# Varying an antibody Fv against a lipoate–protein ligase

The target is a lipoate–protein ligase from Methanosarcinales, or possibly one domain of it: MSRRIGLYKSRGGLIRCEVTLDRDRIRDIILSGDFFLYPEDALIHVTDALYGLSIRSREALVRAIENVYAEYGIISPGCEPADFVSAIRDAIKEENEGVTGEWMSGV

The starting Fv has a heavy chain (HC) and a light chain (LC): VH: EVQLLESGGRLVQPGGSLTLSCAASGFTFSNYTMSWLRQAPGKGLEWVSGIQWRNDRPYYAASVKGRFTISRDNSKNTLYLQMNSLTADDTAVYYCAKDGDSLRQFSYFDYWGQGTLVTVSS VL: DIQMTQSPSTLSASVGDRVNITCRASQSIIDDLAWYQQKPGKAPKFLMYKASNLNTGVPSRFSGSGSGTEFTLTISSLQPDDFATYYCQHTLIAPLTFGQGTKVEIK

Here is the predicted structure of the unmutated complex.
Amino acid sequence: MSRRIGLYKSRGGLIRCEVTLDRDRIRDIILSGDFFLYPEDALIHVTDALYGLSIRSREALVRAIENVYAEYGIISPGCEPADFVSAIRDAIKEENEGVTGEWMSGV
Amino acid sequence: EVQLLESGGRLVQPGGSLTLSCAASGFTFSNYTMSWLRQAPGKGLEWVSGIQWRNDRPYYAASVKGRFTISRDNSKNTLYLQMNSLTADDTAVYYCAKDGDSLRQFSYFDYWGQGTLVTVSS
Amino acid sequence: DIQMTQSPSTLSASVGDRVNITCRASQSIIDDLAWYQQKPGKAPKFLMYKASNLNTGVPSRFSGSGSGTEFTLTISSLQPDDFATYYCQHTLIAPLTFGQGTKVEIK
């Protein structure tokens, strides 16, 4: 499994995504950047909600983050659930283009 | 072989509380998401709640959210469902089920227990 | 929440008949669909995952097809052991939901 990095500039700051996939499923994900999330543990809840979801369904990824926002009362000025998904989709763009492939061994 | 055995189902008054247990064996319990499902008499299947293995993150159907609490004890290979504020609509056979794919948030339920009956009646 | 709708609710057929059961999702679930068989007084039995992948030990007369919003379970030659109720279930994102079931009765 190889780590992918994506970036997305939201109105509220740069979102950086580091994602590891097993086939089409999110195995691990780290979100970072200069966006603001409240409460202080909000980011953990967002990343926990994405584990094991398919990257093939943008709607499911957005819905998972929206559900966490509602459940924990998350506030993120200038950042929306869809913005985090845009960073994830940026991380996987080259994977979806076919022949560019990923390193499976030696890397 | 995988075995799941539910217990704790009984007759309860409306507004009452009840805890269900599911004893698991034959697999590495801590590596799998677990769920509770139910089936009211003569009705179809309904997913009630699930708990992820990686972080013990709980999920609930809208019909039970705020009233039910799922938990697990990996040292005892046991899944729990605490049910509060019960109503007649909660009358059902409750099944414990193992998720079949630990790489997914949820997948399919490859093994089911035999069920335990909860009856909510005056 | 994703709603799953099965048709027909009840189906009567003879041994040897080809049987089709349809499952429709209220939004795309890609191929994240499982099928179950349940006999009276028993717990459900897992049949297949990802719309078309048979569980170990399931007879080859069972097959599944579909993606997106419409799925079909087919029994190519109905056997006496196949008298049961069949349920579909999406596995895309919590909350998970089932179809209402299709009862297959042998004439």

Numbering runs sequentially along each chain, and residues without an HC or LC label belong to the target. The HC loops reach strand residues Arg25, Arg27, Asp28, Gly52 and Leu53, the loop residue Tyr51, and helical Asp48 and Glu71. The LC meets Arg25, a loop bearing Arg56 and Ser57, and a helix bearing Ala60, Arg63 and Ala64.

All structures and changes in binding here are computed, not measured. Each variant is made from, and compared with, the best design so far, called the working design.

## HC Y59F + LC I93L

HC Tyr59 in CDR-H2 grazes Asp48 and Ala49, while LC Ile93 in CDR-L3 packs against Ala60, Arg63 and Ala64. The variant performs about the same in silico and is not kept. HC Phe59 makes no steady contact, and LC Leu93 trades Ala60 for Leu53, plausibly an even hydrophobic exchange.

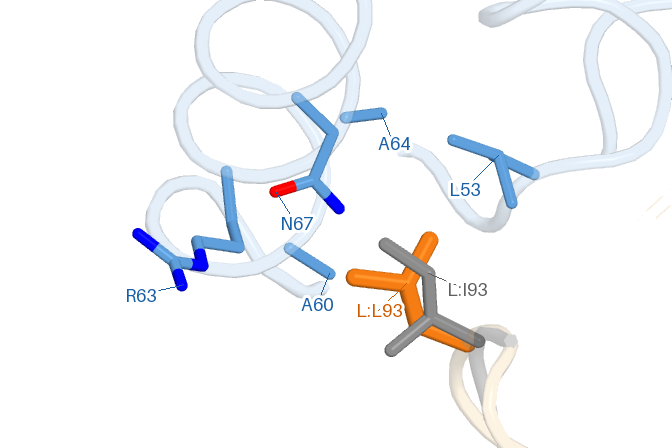
LC I93L near Leu53, Ala60, Arg63 and Ala64, with the old side chain gray, the new one orange and target residues blue. Each close-up shows one of several predicted models, with close polar atoms joined by dashes; only those that persist from model to model count as bonds in the text.

## HC S102P + LC I30S

HC Ser102 in CDR-H3 brushes Tyr51, and LC Ile30 in CDR-L1 rests on Arg56 and Ser57. The pair is predicted to destabilize the complex. Neither replacement holds a steady contact, so lost packing or a proline-constrained loop could be responsible.

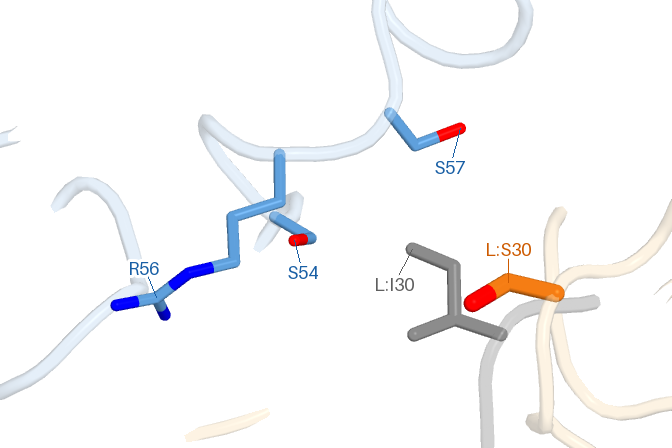
LC I30S beside Ser54, Arg56 and Ser57.

## LC I30D + LC A94Y

LC Ile30 packs on Arg56 and Ser57, and LC Ala94 in CDR-L3 only skims Asn67. This variant underperforms badly in silico. It yields no reliable pose, so contacts cannot apportion the loss between the added charge and the bulky ring.

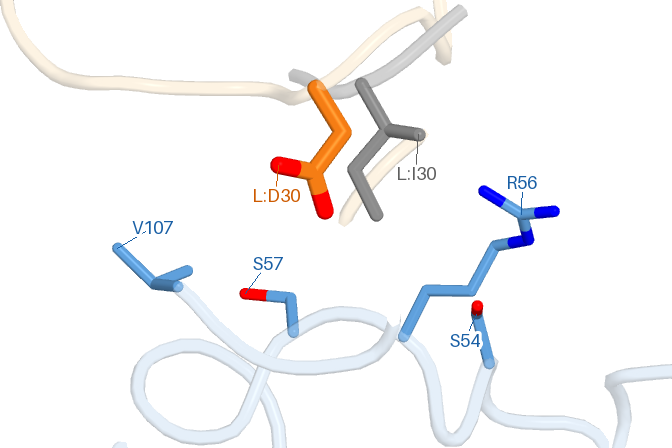
LC I30D with Ser54, Arg56, Ser57 and Val107.

## HC R54W

HC Arg54 in CDR-H2 forms a salt bridge with Asp28 and lies against Tyr51. Tryptophan is predicted to destabilize the complex severely, and the binding mode becomes uncertain. An indole can pack on tyrosine but cannot pair with a carboxylate as arginine does, which may explain the loss.

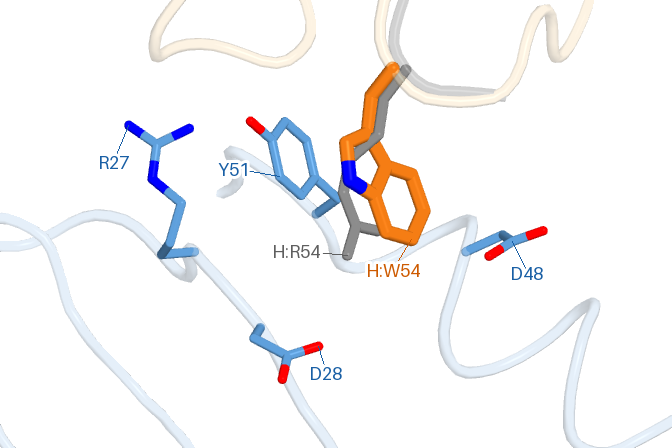
HC R54W among Arg27, Asp28, Asp48 and Tyr51.

## HC R104K + LC L92F

HC Arg104 in CDR-H3 presses against Arg25 despite their like charges, and LC Leu92 in CDR-L3 packs on Ala60. In silico, the variant falls far behind, with no dependable pose. Lysine retains the positive charge and phenylalanine adds bulk, but their effects cannot be separated.

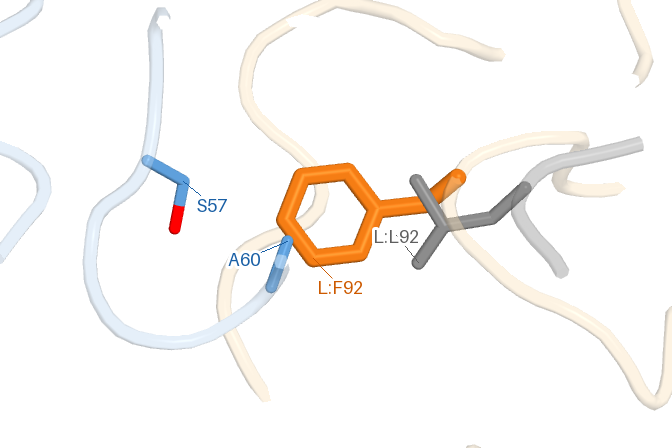
LC L92F next to Ser57 and Ala60.

## HC R54H + HC R57W

These CDR-H2 arginines both face acids: HC Arg54 pairs with Asp28, while HC Arg57 pairs with Glu71 and packs on Asp48. A large destabilization is predicted, and the Fv cannot be placed confidently. Removing both positive charges probably spoils the match to these acids.

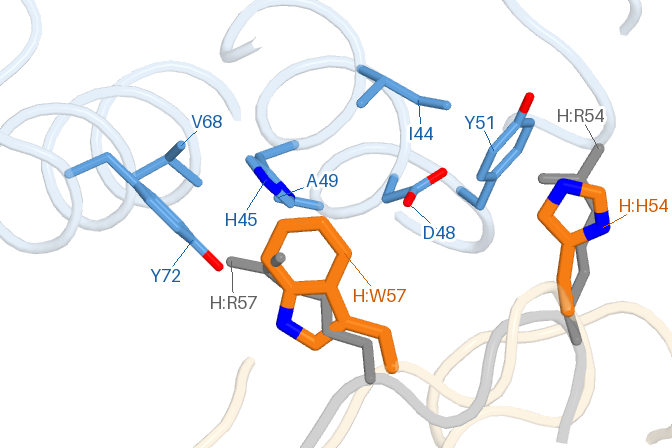
HC R57W + HC R54H with His45, Asp48, Tyr51 and Tyr72.

## HC Y59M + LC Q27L

HC Tyr59 lightly touches Asp48 and Ala49, as LC Gln27 in CDR-L1 does Arg63. Predicted stability is essentially unchanged, so the working design stays. HC Met59 has no steady partner and LC Leu27 only grazes Glu59 and Arg63, suggesting that both positions are peripheral here.

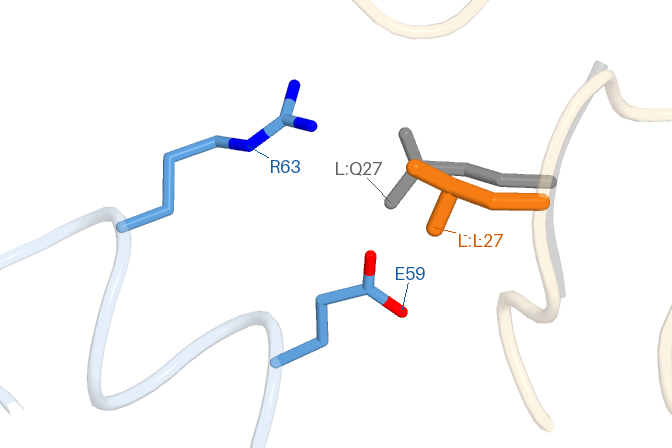
LC Q27L near Glu59 and Arg63.

## HC R104D + LC I30D

HC Arg104 sits against the like-charged Arg25, and LC Ile30 covers Arg56 and Ser57. The variant comes out level in silico and is set aside. HC Asp104 forms a salt bridge with Arg25, but LC Asp30 hardly reaches Arg56. Better charge pairing may be offset by lost packing.

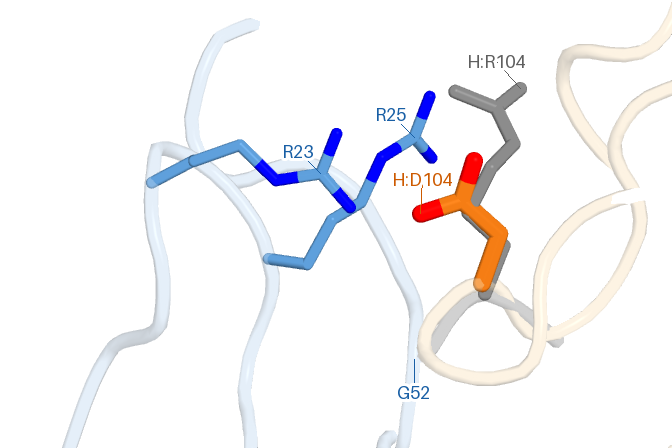
HC R104D with Arg23, Arg25 and Gly52.

## HC Y59A + HC L103Y

HC Tyr59 skims Asp48 and Ala49, and HC Leu103 in CDR-H3 leans on Arg27. Together the swaps underperform in silico. HC Ala59 loses touch, HC Tyr103 merely brushes Gly52, and HC Gln105 loses its backbone hydrogen bond to Gly52. The larger ring may displace the loop.

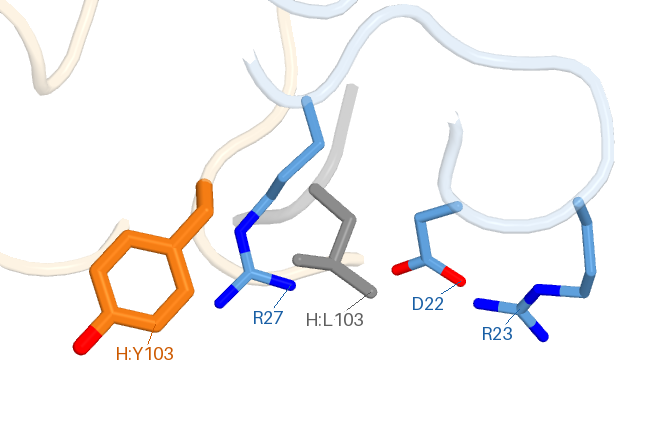
HC L103Y near Asp22, Arg23 and Arg27.

## LC L92E

LC Leu92 makes a nonpolar contact with Ala60. Glutamate is predicted to be strongly destabilizing, leaving no trustworthy pose. An alanine methyl offers nothing to compensate a carboxylate for lost water, a likely reason.

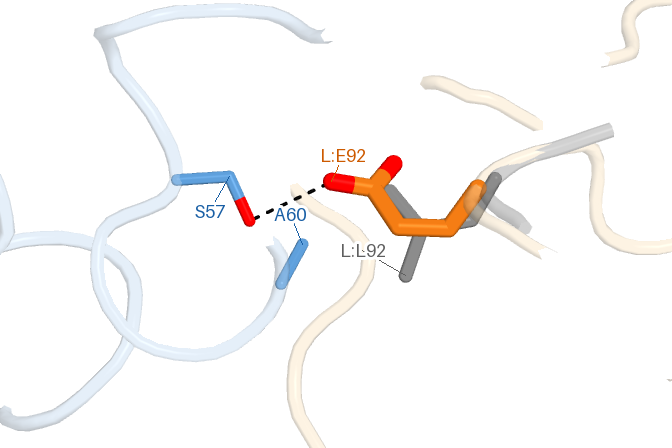
LC L92E beside Ser57 and Ala60.

## HC L103A

HC Leu103 packs against Arg27. Trimming it to alanine outperforms by a wide margin in silico, and this variant becomes the working design. HC Ala103 lightly touches Asp22, Arg23, Arg25 and Gly52, while LC Asp31 gains a salt bridge with Arg56. Such light contacts do not explain the gain directly; a smaller side chain may let CDR-H3 seat better.

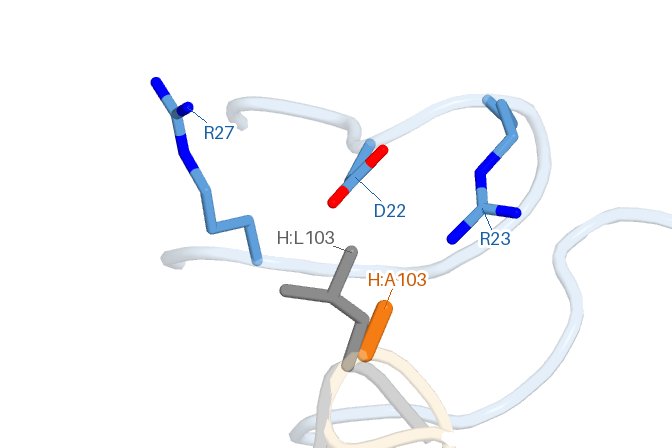
HC L103A with Asp22, Arg23 and Arg27.

## HC D101Y + LC I93V

In the working design, HC Asp101 in CDR-H3 pairs with Arg23, and LC Ile93 lies on Ala60, Arg63 and Ala64. The swaps are predicted to destabilize the complex greatly, and no clear pose emerges. Either the removed charge or the shorter hydrophobic side chain could be the cause.

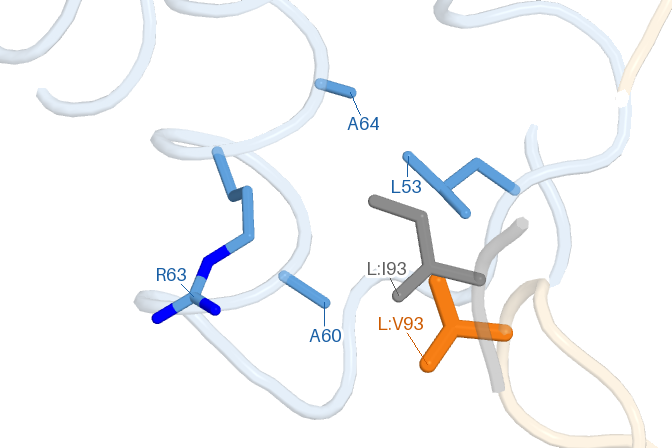
LC I93V with Leu53, Ala60, Arg63 and Ala64.

## HC R104D + LC I30T

HC Arg104 still faces Arg25, and LC Ile30 still packs on Arg56 and Ser57. This pair is predicted to stabilize the complex, and both swaps are carried forward. HC Asp104 forms a salt bridge with Arg25, while LC Thr30 both packs on and hydrogen-bonds to Arg56.

Threonine may preserve packing that aspartate gave up at LC position 30. However, the earlier pairing with HC R104D lacked HC L103A, so neither swap is isolated.

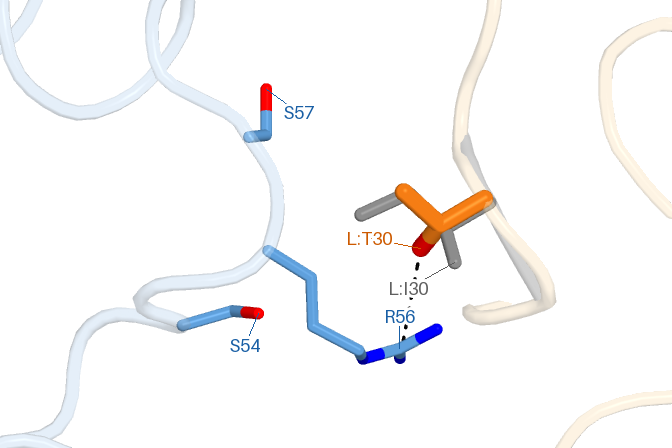
LC I30T beside Ser54, Arg56 and Ser57.

## HC A103E + LC I93V

HC Ala103 now rests on Asp22, and LC Ile93 on Ala60, Arg63 and Ala64. The variant underperforms heavily in silico. HC Glu103 puts a negative charge near Asp22, and LC Val93 packs on Leu53 and Ala60 but no longer on Arg63 or Ala64. Repulsion and reduced helix coverage may both contribute.

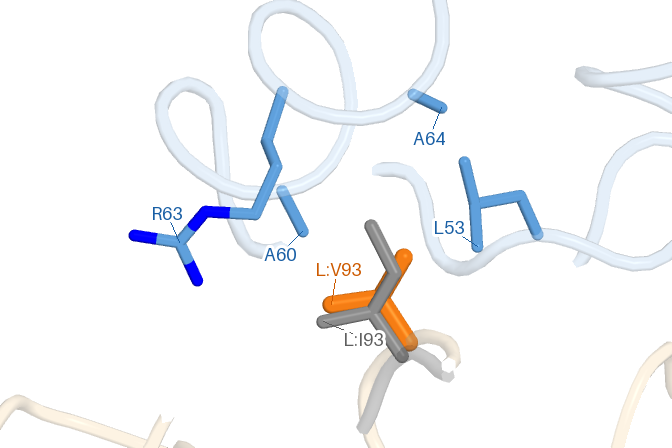
LC I93V near Leu53, Ala60, Arg63 and Ala64.

## HC R54G + LC D31G

HC Arg54 engages Asp28, Tyr51 and the Arg27 backbone, while LC Asp31 in CDR-L1 pairs with Arg56. The prediction is a less stable complex. HC Gly54 has no steady contact and LC Gly31 only grazes Arg56, so the missing salt bridges are a plausible cause.

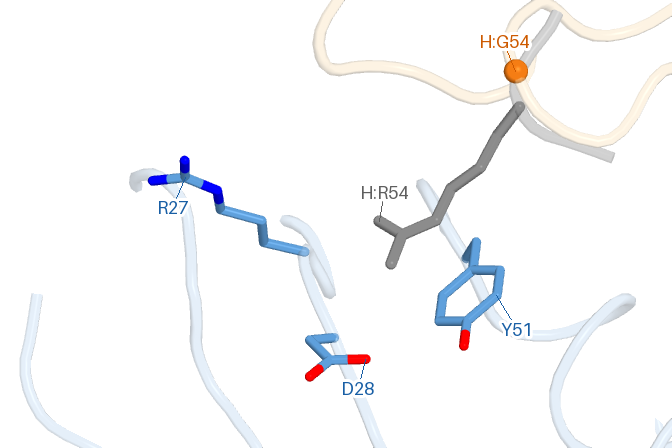
HC R54G with Arg27, Asp28 and Tyr51.

## HC T33N + HC D99G

Neither HC Thr33 in CDR-H1 nor HC Asp99 in CDR-H3 steadily touches the target. The variant outperforms the working design in silico and replaces it. The new residues make no steady contact either, so the effect is presumably indirect, perhaps through loop shape. Elsewhere, LC Lys50 gains a salt bridge with Asp24 and LC Gln27 a hydrogen bond to Arg63, though some HC packing is lost.

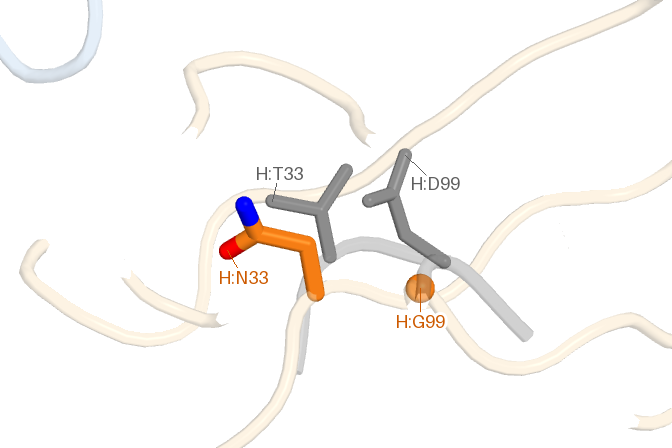
HC T33N + HC D99G, with no target residue close enough to be drawn.

## HC R54L + HC A103Y

HC Arg54 holds Asp28, Tyr51 and the Arg27 backbone, and HC Ala103 nestles against Asp22 and Arg25. The complex is predicted to be much less stable. HC Leu54 retains only the Tyr51 packing, and HC Tyr103 makes only glancing contacts. This fits a need for charge at the first position and little bulk at the second.

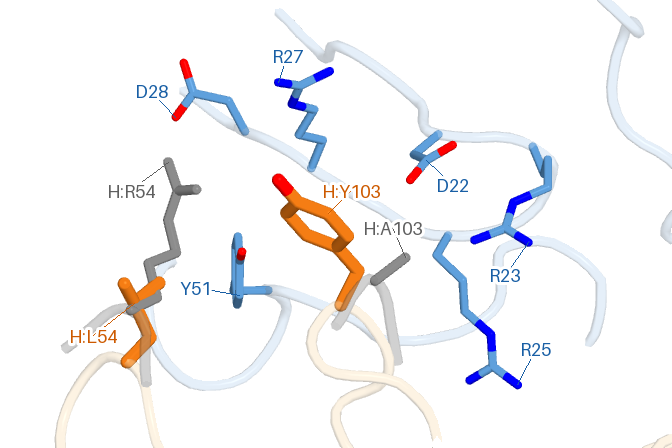
HC A103Y + HC R54L with Asp22, Arg25, Arg27, Asp28 and Tyr51.

## HC R57G + HC Q105T

HC Arg57 packs on Asp48. HC Gln105 in CDR-H3 lies on Gly52 and Leu53, with a backbone-to-backbone hydrogen bond to Gly52. In silico, the variant underperforms sharply and has no convincing pose. Glycine removes a packing side chain, and β-branched threonine might disturb the backbone pairing; either could matter.

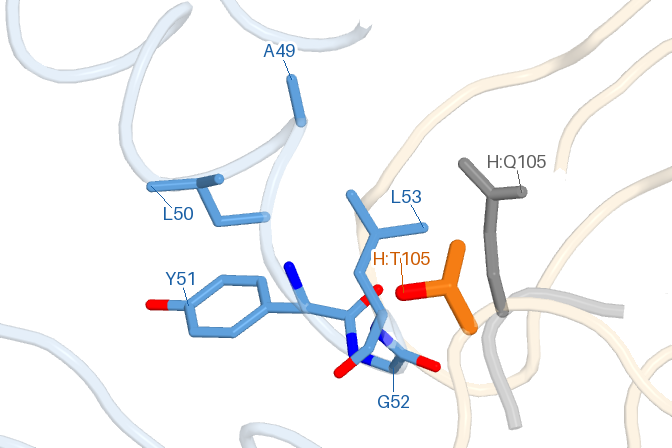
HC Q105T, laid onto the earlier design's pose, with Ala49, Tyr51, Gly52 and Leu53.

## The final design

The best design carries HC T33N + HC D99G + HC L103A + HC R104D + LC I30T. It far outperforms the start in silico and has a confidently predicted interface.

Its sequence is: VH: EVQLLESGGRLVQPGGSLTLSCAASGFTFSNYNMSWLRQAPGKGLEWVSGIQWRNDRPYYAASVKGRFTISRDNSKNTLYLQMNSLTADDTAVYYCAKGGDSADQFSYFDYWGQGTLVTVSS VL: DIQMTQSPSTLSASVGDRVNITCRASQSITDDLAWYQQKPGKAPKFLMYKASNLNTGVPSRFSGSGSGTEFTLTISSLQPDDFATYYCQHTLIAPLTFGQGTKVEIK

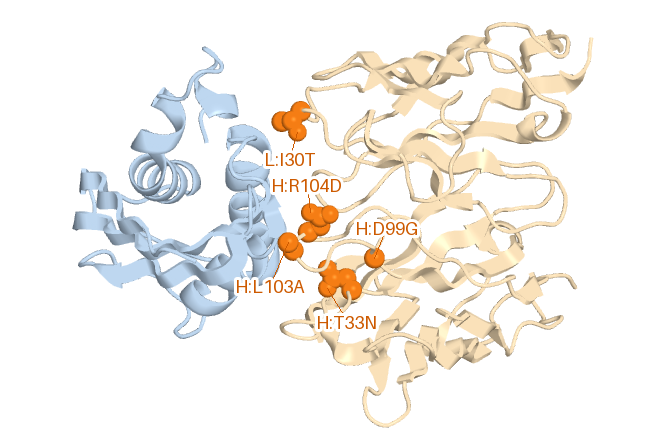
The final complex, with the target pale blue, the Fv pale orange and side chains that differ from the start as orange spheres.

## What this target wants

The predictions favor matching local charge: HC Arg54 against Asp28, HC Asp101 against Arg23, HC Asp104 and LC Asp32 against Arg25, and LC Asp31 against Arg56. They favor a small residue at HC 103, aliphatic side chains at LC 92 and 93 over the Ala60 helix, and retaining HC Gln105 on Gly52 and HC Arg57 on Asp48. Threonine at LC 30 and the HC Asn33 and HC Gly99 pair also belong to improved variants.

The predictions argue against replacing HC Arg54, placing bulk or an acid at HC 103, putting glutamate at LC 92, or shortening LC 93 to valine. Only HC R54W, LC L92E and HC L103A are tested alone, so the other preferences are more tentative.